Engineer: A tryptophan sits in a loop of the target, beside a patch of greasy side chains. The protein is a putative antibiotic synthesis protein from Sodalis praecaptivus, possibly just one domain of it, and the binder is a nanobody.

Target: MTADYIRKLIYKIACDTTGEAVEMINASGRLTIPARDAIEFMVRLEALLDCSLGWTRYQPLTISVDELTDIVHRAYHARASAGKAFFSYHP

Starting nanobody: EVQLVESGGGLVRAGGSLRLSCAASLRYSSFSIKDMGWFRQDPGKEREFVAAIRWSDGSTSYPDSVKGRFTISKDNARNAVYLQMNNLKPEDTAVYYCAVEVSVAGFNPELVYWGQGTQVTVSS

In silico complex, binder last:
């Protein structure tokens, strides 16, 4: 799963859920998704990638496409270890 | 995205000391450091935990194999950690990797980034 593929998926889902033209998102490089649409957007993205992002509910999603792509790409490749403590702190 | 720049590795005789440095560059303001630390790896083996420091309170952790010999410290202003390695032994020879665990505002997953590694060689 490449970052370029994830970016294209983000654009497609954003257009499908908001009805905005891809050209508008391309020009700004940012997502501005109302709270009512943001839940659907995140649910579809998580389902297609089989990973959890834990988006805070009923809140607008305002984020650059590049930032979201980086978050998703890293989370996708770490999903087998999700919730597991990375650094061990010993008593 | 996060970039890690490591330095300070090299060749040293047994009983000697080395100090490793690692600086993190955080691309996004929504990212914040949770923990930073060091792992090491021999060829063909799994990475072994060496040291960690918690950004929030400075608490540290070490396995028994390095306790009393290695000390991790941080510099908040530089987003950097340092590993002071004293009384080095040949079995400490490894590639040392810096790692950072970051939190992202609004999202649950904590993200892990790795440095490129720096070779430490301890000759007898």
């Amino acid at each position: 799963m490449t970052a370029d593929y994830i970016r294209k998926l983000i654009y497609k889902i954003a257009c499908d859920t908001t009805g905005e033209a891809v050209e508008m998102i391309n020009a700004s490089g940012r997502l501005t998704i109302p709270a009512r649409d943001a839940i659907e957007f995140m649910v579809r993205l998580e389902a297609l990638l089989d990973c959890s992002l834990g988006w805070t509910r009923y809140q607008p999603l305002t984020i650059s496409v590049d930032e979201l792509t980086d978050i998703v790409h890293r989370a996708y490749h770490a999903r087998a270890s999700a919730g597991k403590a990375f650094f061990s702190y010993h008593p | 995205e996060v970039q890690l720049v490591e330095s300070g590795g090299g060749l040293v005789r047994a009983g000697g000391s080395l100090r490793l440095s690692c600086a993190a560059s955080l691309r996004y303001s929504s990212f914040s450091i949770k923990d930073m630390g060091w792992f090491r790896q021999d060829p063909g083996k799994e990475r072994e935990f060496v040291a960690a420091i918690r950004w929030s309170d400075g608490s540290t952790s070490y396995p028994d194999s390095v306790k009393g010999r290695f000390t991790i410290s941080k510099d908040n202003a530089r987003n950097a950690v340092y590993l002071q390695m004293n009384n080095l032994k040949p079995e400490d020879t490894a590639v040392y990797y810096c790692a950072v665990e970051v939190s992202v505002a609004g999202f649950n997953p904590e993200l892990v980034y790795w440095g490129q590694g720096t070779q430490v060689t301890v000759s007898s």

How do they meet?

Analyst: All structures and binding effects here are computed predictions, not laboratory measurements. Numbering runs sequentially along each chain, without an antibody scheme. That tryptophan is the target's Trp55, and the binder's CDR3 loop lies against it and nearby Ile71. CDR1 faces the target's acidic Glu67 and Asp70, while CDR2 and the framework meet its tail around Phe87.

Engineer: What does Ser30→Arg do in the binder's CDR1?

Analyst: Predicted binding stays about the same. Serine hydrogen-bonds to the target's Glu67, whereas arginine rests against that residue and bonds to the backbone of Thr62. One polar contact seems to replace another, and the starting design remains the running best.

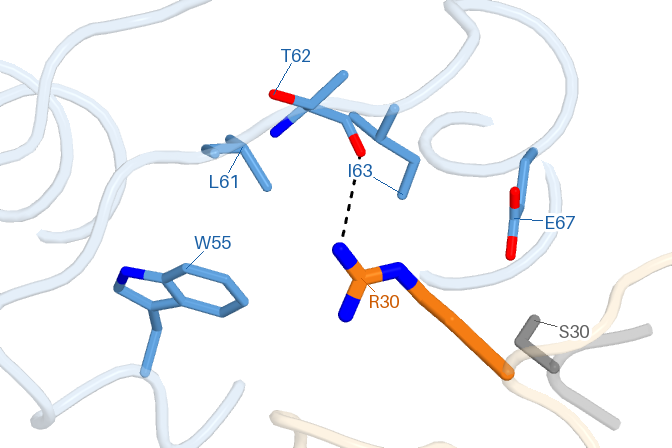
Ser30→Arg near the target's Thr62 and Glu67, with the old side chain gray, the new one orange and target residues blue. Each close-up shows one of several predicted models, with close polar atoms joined by dashes; the text goes by what most predictions agree on, which may be fewer bonds.

Engineer: And Ser59→Asp in CDR2?

Analyst: It is expected to make little difference, so it is dropped. Serine only grazes the target's Tyr89, and aspartate grazes Tyr89 and His90, probably too distantly for its charge to matter.

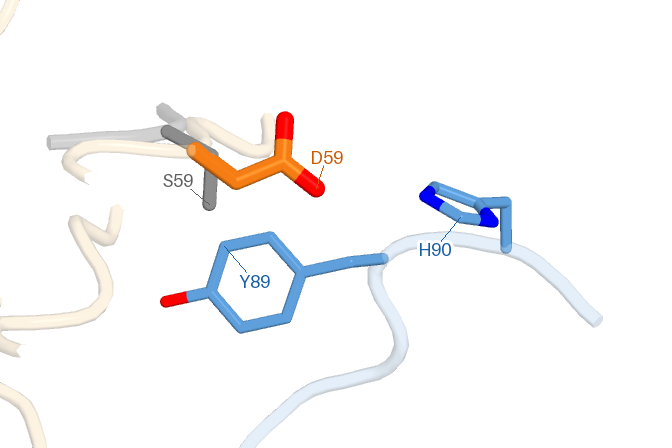
Ser59→Asp beside the target's Tyr89 and His90.

Engineer: How does Pro109→Leu fare in CDR3?

Analyst: This candidate is predicted to bind more tightly and becomes the running best. Both residues lie against the target's Leu53 and Ala75, but leucine may fit that nonpolar surface better or free the loop's backbone. The binder's Asn108 gains a backbone hydrogen bond with the target's Gly54, although several contacts with its Tyr89 disappear.

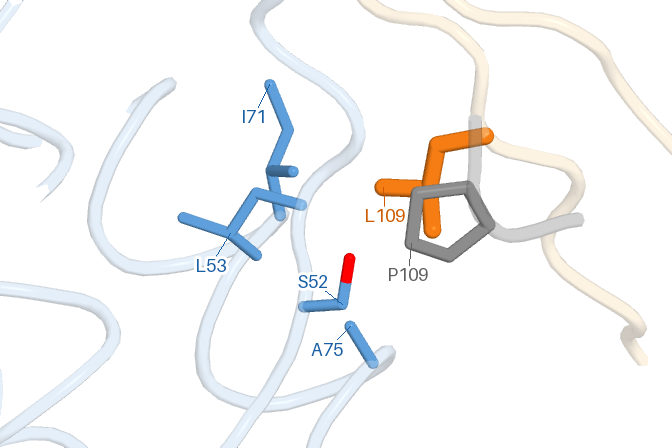
Pro109→Leu with the target's Leu53 and Ala75.

Engineer: What about Ser30→Arg/Ile53→Ser, spanning CDR1 and CDR2?

Analyst: The pair is predicted to boost binding, and both swaps join Leu109 in the running best. In place of serine's hydrogen bond, Arg30 forms a salt bridge with the target's Glu67, touches Ile63 and bonds to the Thr62 backbone. The binder's position 53 makes no lasting contact either way. Arginine alone was neutral in the starting design, so neither swap can take the credit.

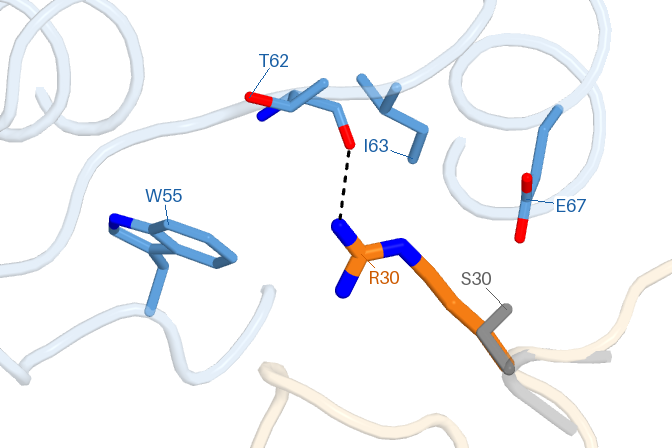
Ser30→Arg with the target's Thr62, Ile63 and Glu67.

Engineer: Suppose CDR3 takes Tyr113→Asp.

Analyst: That is expected to hurt, so tyrosine stays. Its ring lies against the target's Arg74, and aspartate forms a salt bridge there instead. An exposed charge pair may be worth less than that broad contact. The binder's Tyr28 and Arg30 also lose their polar links to the target's Asp70 and Glu67.

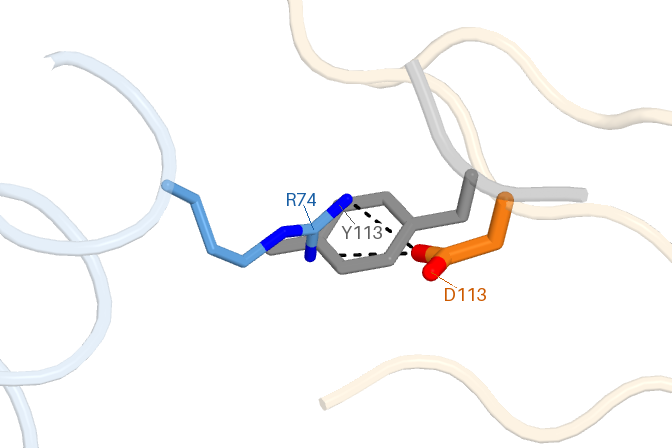
Tyr113→Asp next to the target's Arg74.

Engineer: What happens with Arg30→Tyr in CDR1?

Analyst: The candidate is predicted to bind far more weakly and is discarded. Tyrosine merely brushes the target's Thr62, giving up arginine's backbone bond and salt bridge, and the binder's Phe107 loses touch with the target's Ile63 and Ile71. A rigid ring seems ill suited to a spot where both serine and arginine find polar partners.

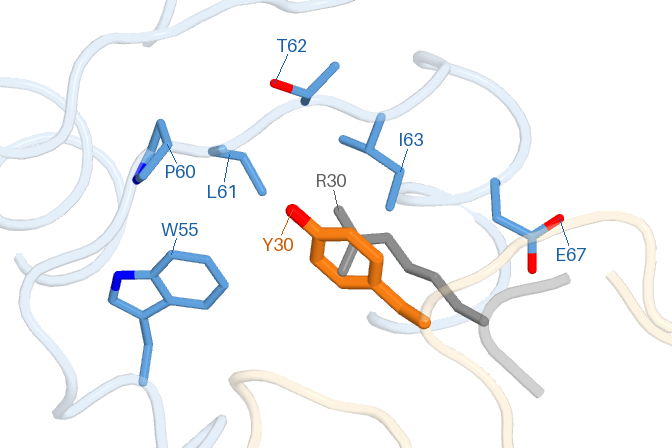
Arg30→Tyr near the target's Thr62, Ile63 and Glu67.

Engineer: And Phe31→Leu/Ser61→Leu, in CDR1 and CDR2?

Analyst: This is expected to be a weaker binder, and neither swap is kept. Phe31 covers the target's Ile71, while leucine hardly reaches Glu67. The binder's new Leu61 settles against the target's Tyr89 and His90, where serine only skimmed His90. CDR1's contacts rearrange, so the added tail contact may not repay the losses, though the swaps cannot be separated.

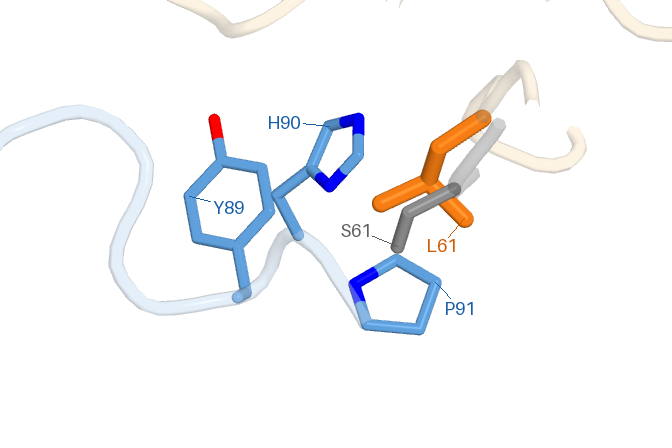
Ser61→Leu beside the target's Tyr89, His90 and Pro91.

Engineer: How about Arg30→Lys/Gly37→Ser, both in CDR1?

Analyst: Together they are predicted to diminish binding sharply, leaving the running best unchanged. Lysine keeps the positive charge but only grazes the target's Thr62, without arginine's bonds. Ser37 loses glycine's faint contact with the target's Phe87, and the whole nanobody shifts. Charge alone may not replace arginine's branched hydrogen-bonding tip, but the serine could equally be responsible.

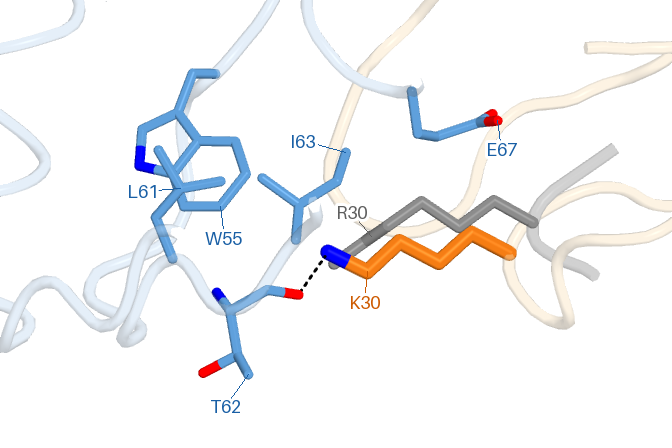
Arg30→Lys near the target's Thr62 and Glu67.

Engineer: What comes of Tyr28→Phe/Val100→Tyr, in CDR1 and CDR3?

Analyst: The pair is expected to hurt badly and is set aside. Phe28 still lies against the target's Glu67 and Asp70, adding Asp66, but lacks the hydroxyl that bonded to Asp70. Tyr100 finds no stable partner, whereas valine just reached the target's Phe87. Either the missing hydroxyl or the extra bulk could be costly.

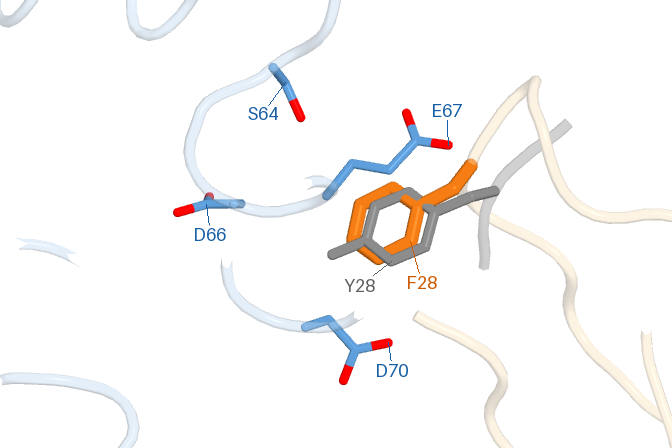
Tyr28→Phe with the target's Asp66, Glu67 and Asp70.

Engineer: And Leu109→Gly in CDR3?

Analyst: It is predicted to bind much more weakly, so leucine stays. Leucine rests on the target's Ala75, but with glycine no reliable binding arrangement emerges. Plausibly glycine removes the nonpolar surface that both proline and leucine supply, and makes the loop too flexible.

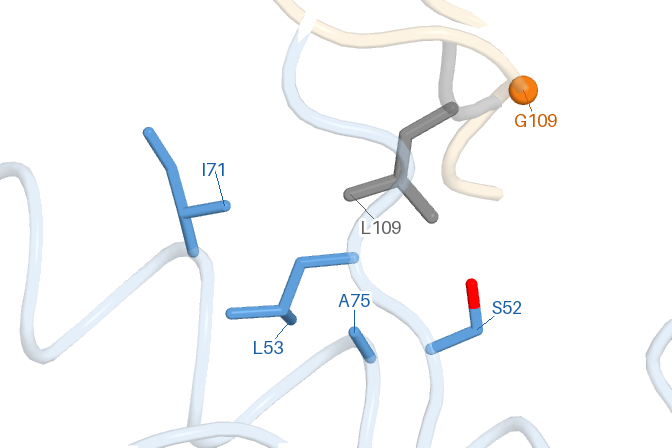
Leu109→Gly near the target's Leu53 and Ala75.

Engineer: What does Ala99→Lys do at the base of CDR3?

Analyst: Expected binding is roughly unchanged, and alanine is retained. Alanine touches the target's Phe86 and Phe87, while lysine keeps Phe86 and bonds to the Lys84 backbone. The nanobody shifts and Phe86 exchanges binder partners, suggesting that the tail can adapt without net gain.

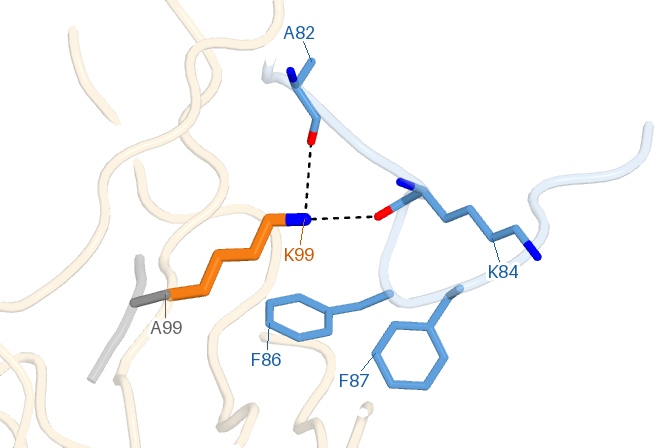
Ala99→Lys with the target's Lys84, Phe86 and Phe87.

Engineer: And Val100→Trp, next door?

Analyst: That is predicted to diminish binding, so it is not kept. Valine barely reaches the target's Phe87, and tryptophan makes no steady contact. Contacts explain little here, though a large ring might disturb the loop's base, which would also fit the candidate containing Tyr100.

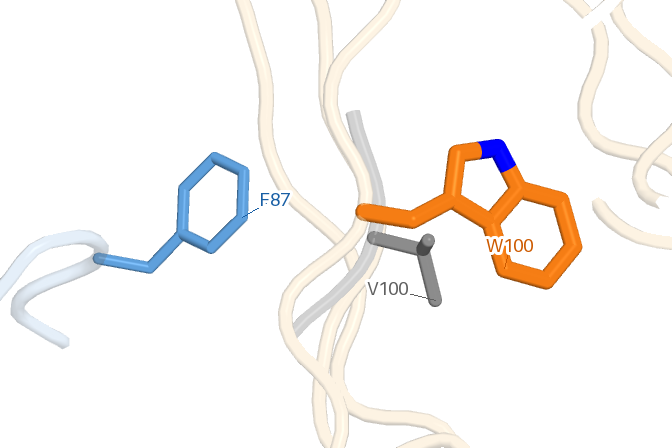
Val100→Trp near the target's Phe87.

Engineer: How does Met36→Ile fare in CDR1?

Analyst: No real change in binding is predicted, and methionine stays. Both side chains are nonpolar and only skim the target's Phe87, so the interface probably sees little difference.

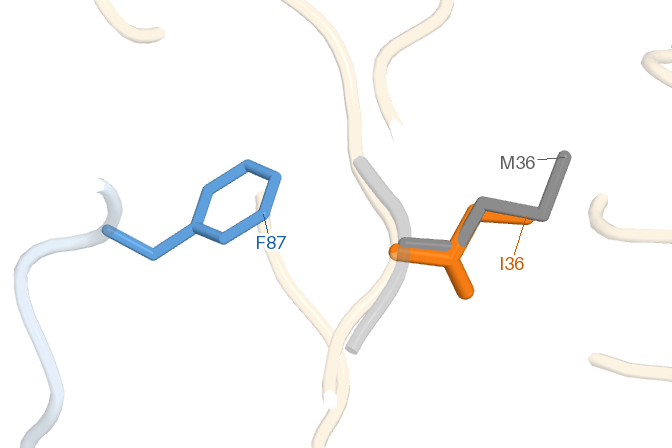
Met36→Ile near the target's Phe87.

Engineer: What about Val112→Leu in CDR3?

Analyst: It is expected neither to help nor to hurt, so the running best stands. Leucine leans on the target's Phe86 just as valine does, and its extra carbon finds no new partner.

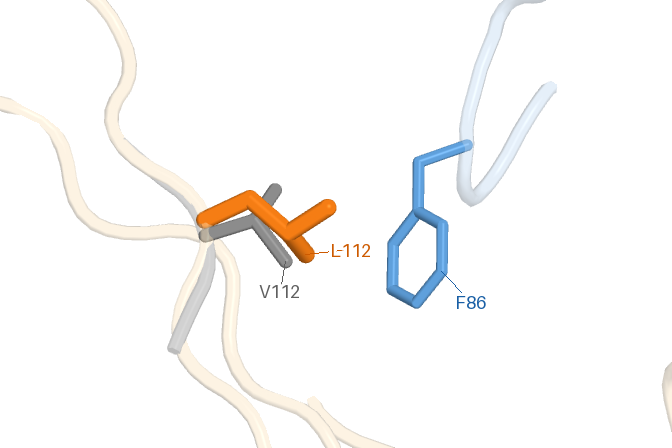
Val112→Leu against the target's Phe86.

Engineer: And a charge there, Val112→Asp?

Analyst: Predicted binding again holds level, and valine stays. Aspartate still touches the target's Phe86, and its backbone bonds to Arg74, while the binder's Phe39 loses Phe86. This position appears tolerant of quite different chemistry.

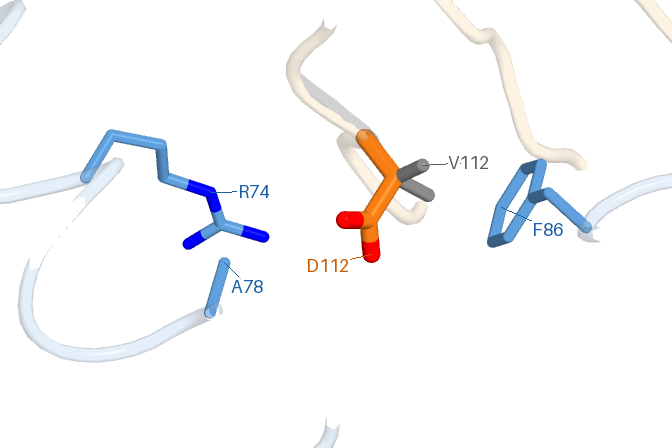
Val112→Asp with the target's Arg74 and Phe86.

Engineer: What follows from Arg27→Tyr/Phe107→Met, in CDR1 and CDR3?

Analyst: This candidate is expected to be a weaker binder and is dropped. Tyr27 gives up arginine's salt bridge with the target's Asp70. Phe107 nestles among the target's Met42, Leu53, Trp55, Ile63, Leu68 and Ile71, whereas methionine reaches only Leu53 and Trp55. Both losses are plausible causes.

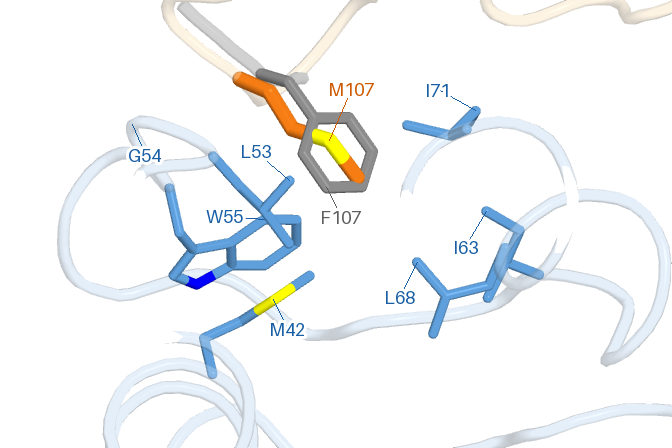
Phe107→Met among the target's Met42, Leu53, Trp55, Leu68 and Ile71.

Engineer: And Phe107→Val by itself?

Analyst: It is predicted to bind far more weakly, so phenylalanine remains. No dependable placement is found for this candidate. Short, branched valine presumably cannot fill the hydrophobic pocket beside the target's Trp55 as the ring does, which points to Phe107 as an anchor.

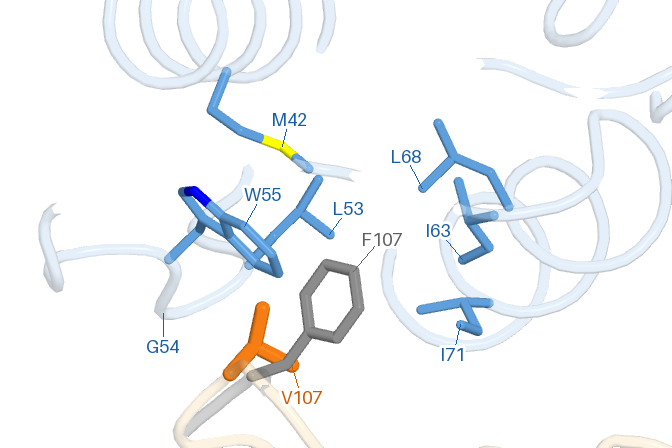
Phe107→Val, laid onto the earlier design's pose, among the target's Leu53, Trp55 and Ile71.

Engineer: What does Leu111→Phe do in CDR3?

Analyst: The swap is expected to help, and it enters the running best. Like leucine, phenylalanine lies on the target's Arg74 and Ala75, but a flat ring may cover them better. The binder's Leu109 regains contact with the target's Leu53. Arg30 loses its salt bridge, so that link appears dispensable.

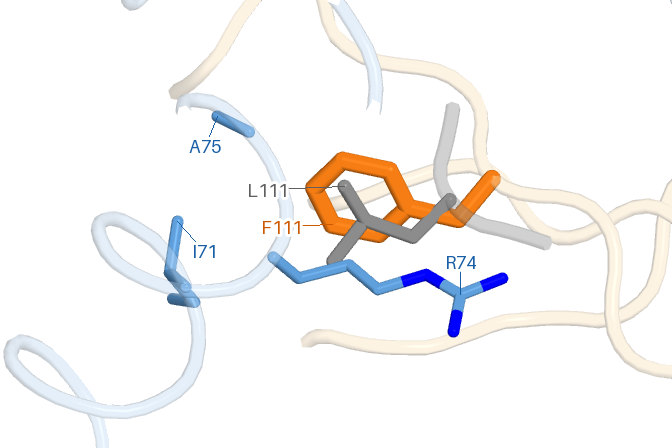
Leu111→Phe against the target's Arg74 and Ala75.

Engineer: And Gly106→Tyr/Phe111→Tyr, both in CDR3?

Analyst: The result is expected to be a much weaker binder, and neither swap is kept. Gly106 makes backbone hydrogen bonds with the target's Thr56, which tyrosine trades for contact with Trp55 and Gln59. Tyr111 stays on the target's Arg74 and Ala75 and adds bonds to the Ile71 and Ala75 backbone. Losing the close approach that glycine allows may be the cost, but neither swap is isolated.

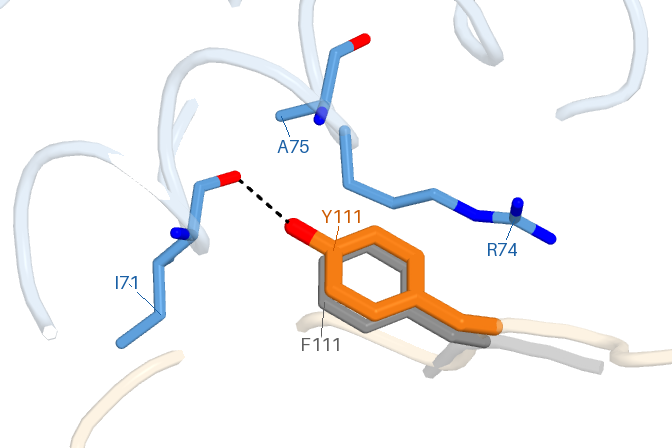
Phe111→Tyr with the target's Ile71, Arg74 and Ala75.

Engineer: Which design is best overall?

Analyst: The one carrying Ser30→Arg/Ile53→Ser/Pro109→Leu/Leu111→Phe. It is predicted to bind far more tightly than the start, with moderate confidence in its modelled interface.

Final nanobody: EVQLVESGGGLVRAGGSLRLSCAASLRYSRFSIKDMGWFRQDPGKEREFVAASRWSDGSTSYPDSVKGRFTISKDNARNAVYLQMNNLKPEDTAVYYCAVEVSVAGFNLEFVYWGQGTQVTVSS

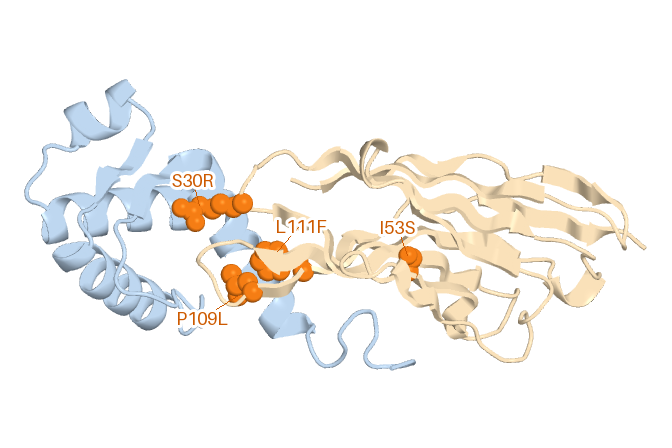
The final complex, with the target pale blue, the binder pale orange and side chains that differ from the start as orange spheres.

Engineer: So what does this target want from a binder?

Analyst: The predictions favor a CDR3 built around Phe107, whose ring fills the pocket beside the target's Trp55. They also favor leucine at binder position 109 against the target's Leu53 and Ala75, and aromatic rings at 111 and 113 along its Arg74. Gly106 and Asn108 pair their backbones with the target's loop.

In CDR1, the favored set is Arg27, Tyr28 and Arg30 facing the target's Asp70 and Glu67, with Phe31 over its Ile71, though much of that evidence comes from paired swaps. Binder positions 36, 59, 99 and 112, near the target's tail, tolerate the changes tried without gaining from them.

The predictions argue against shrinking the binder's 107 or 109, putting bulky rings at 30 or 100, or trading Tyr113 for a salt bridge. More tentatively, they also favor leaving Gly106 without a side chain.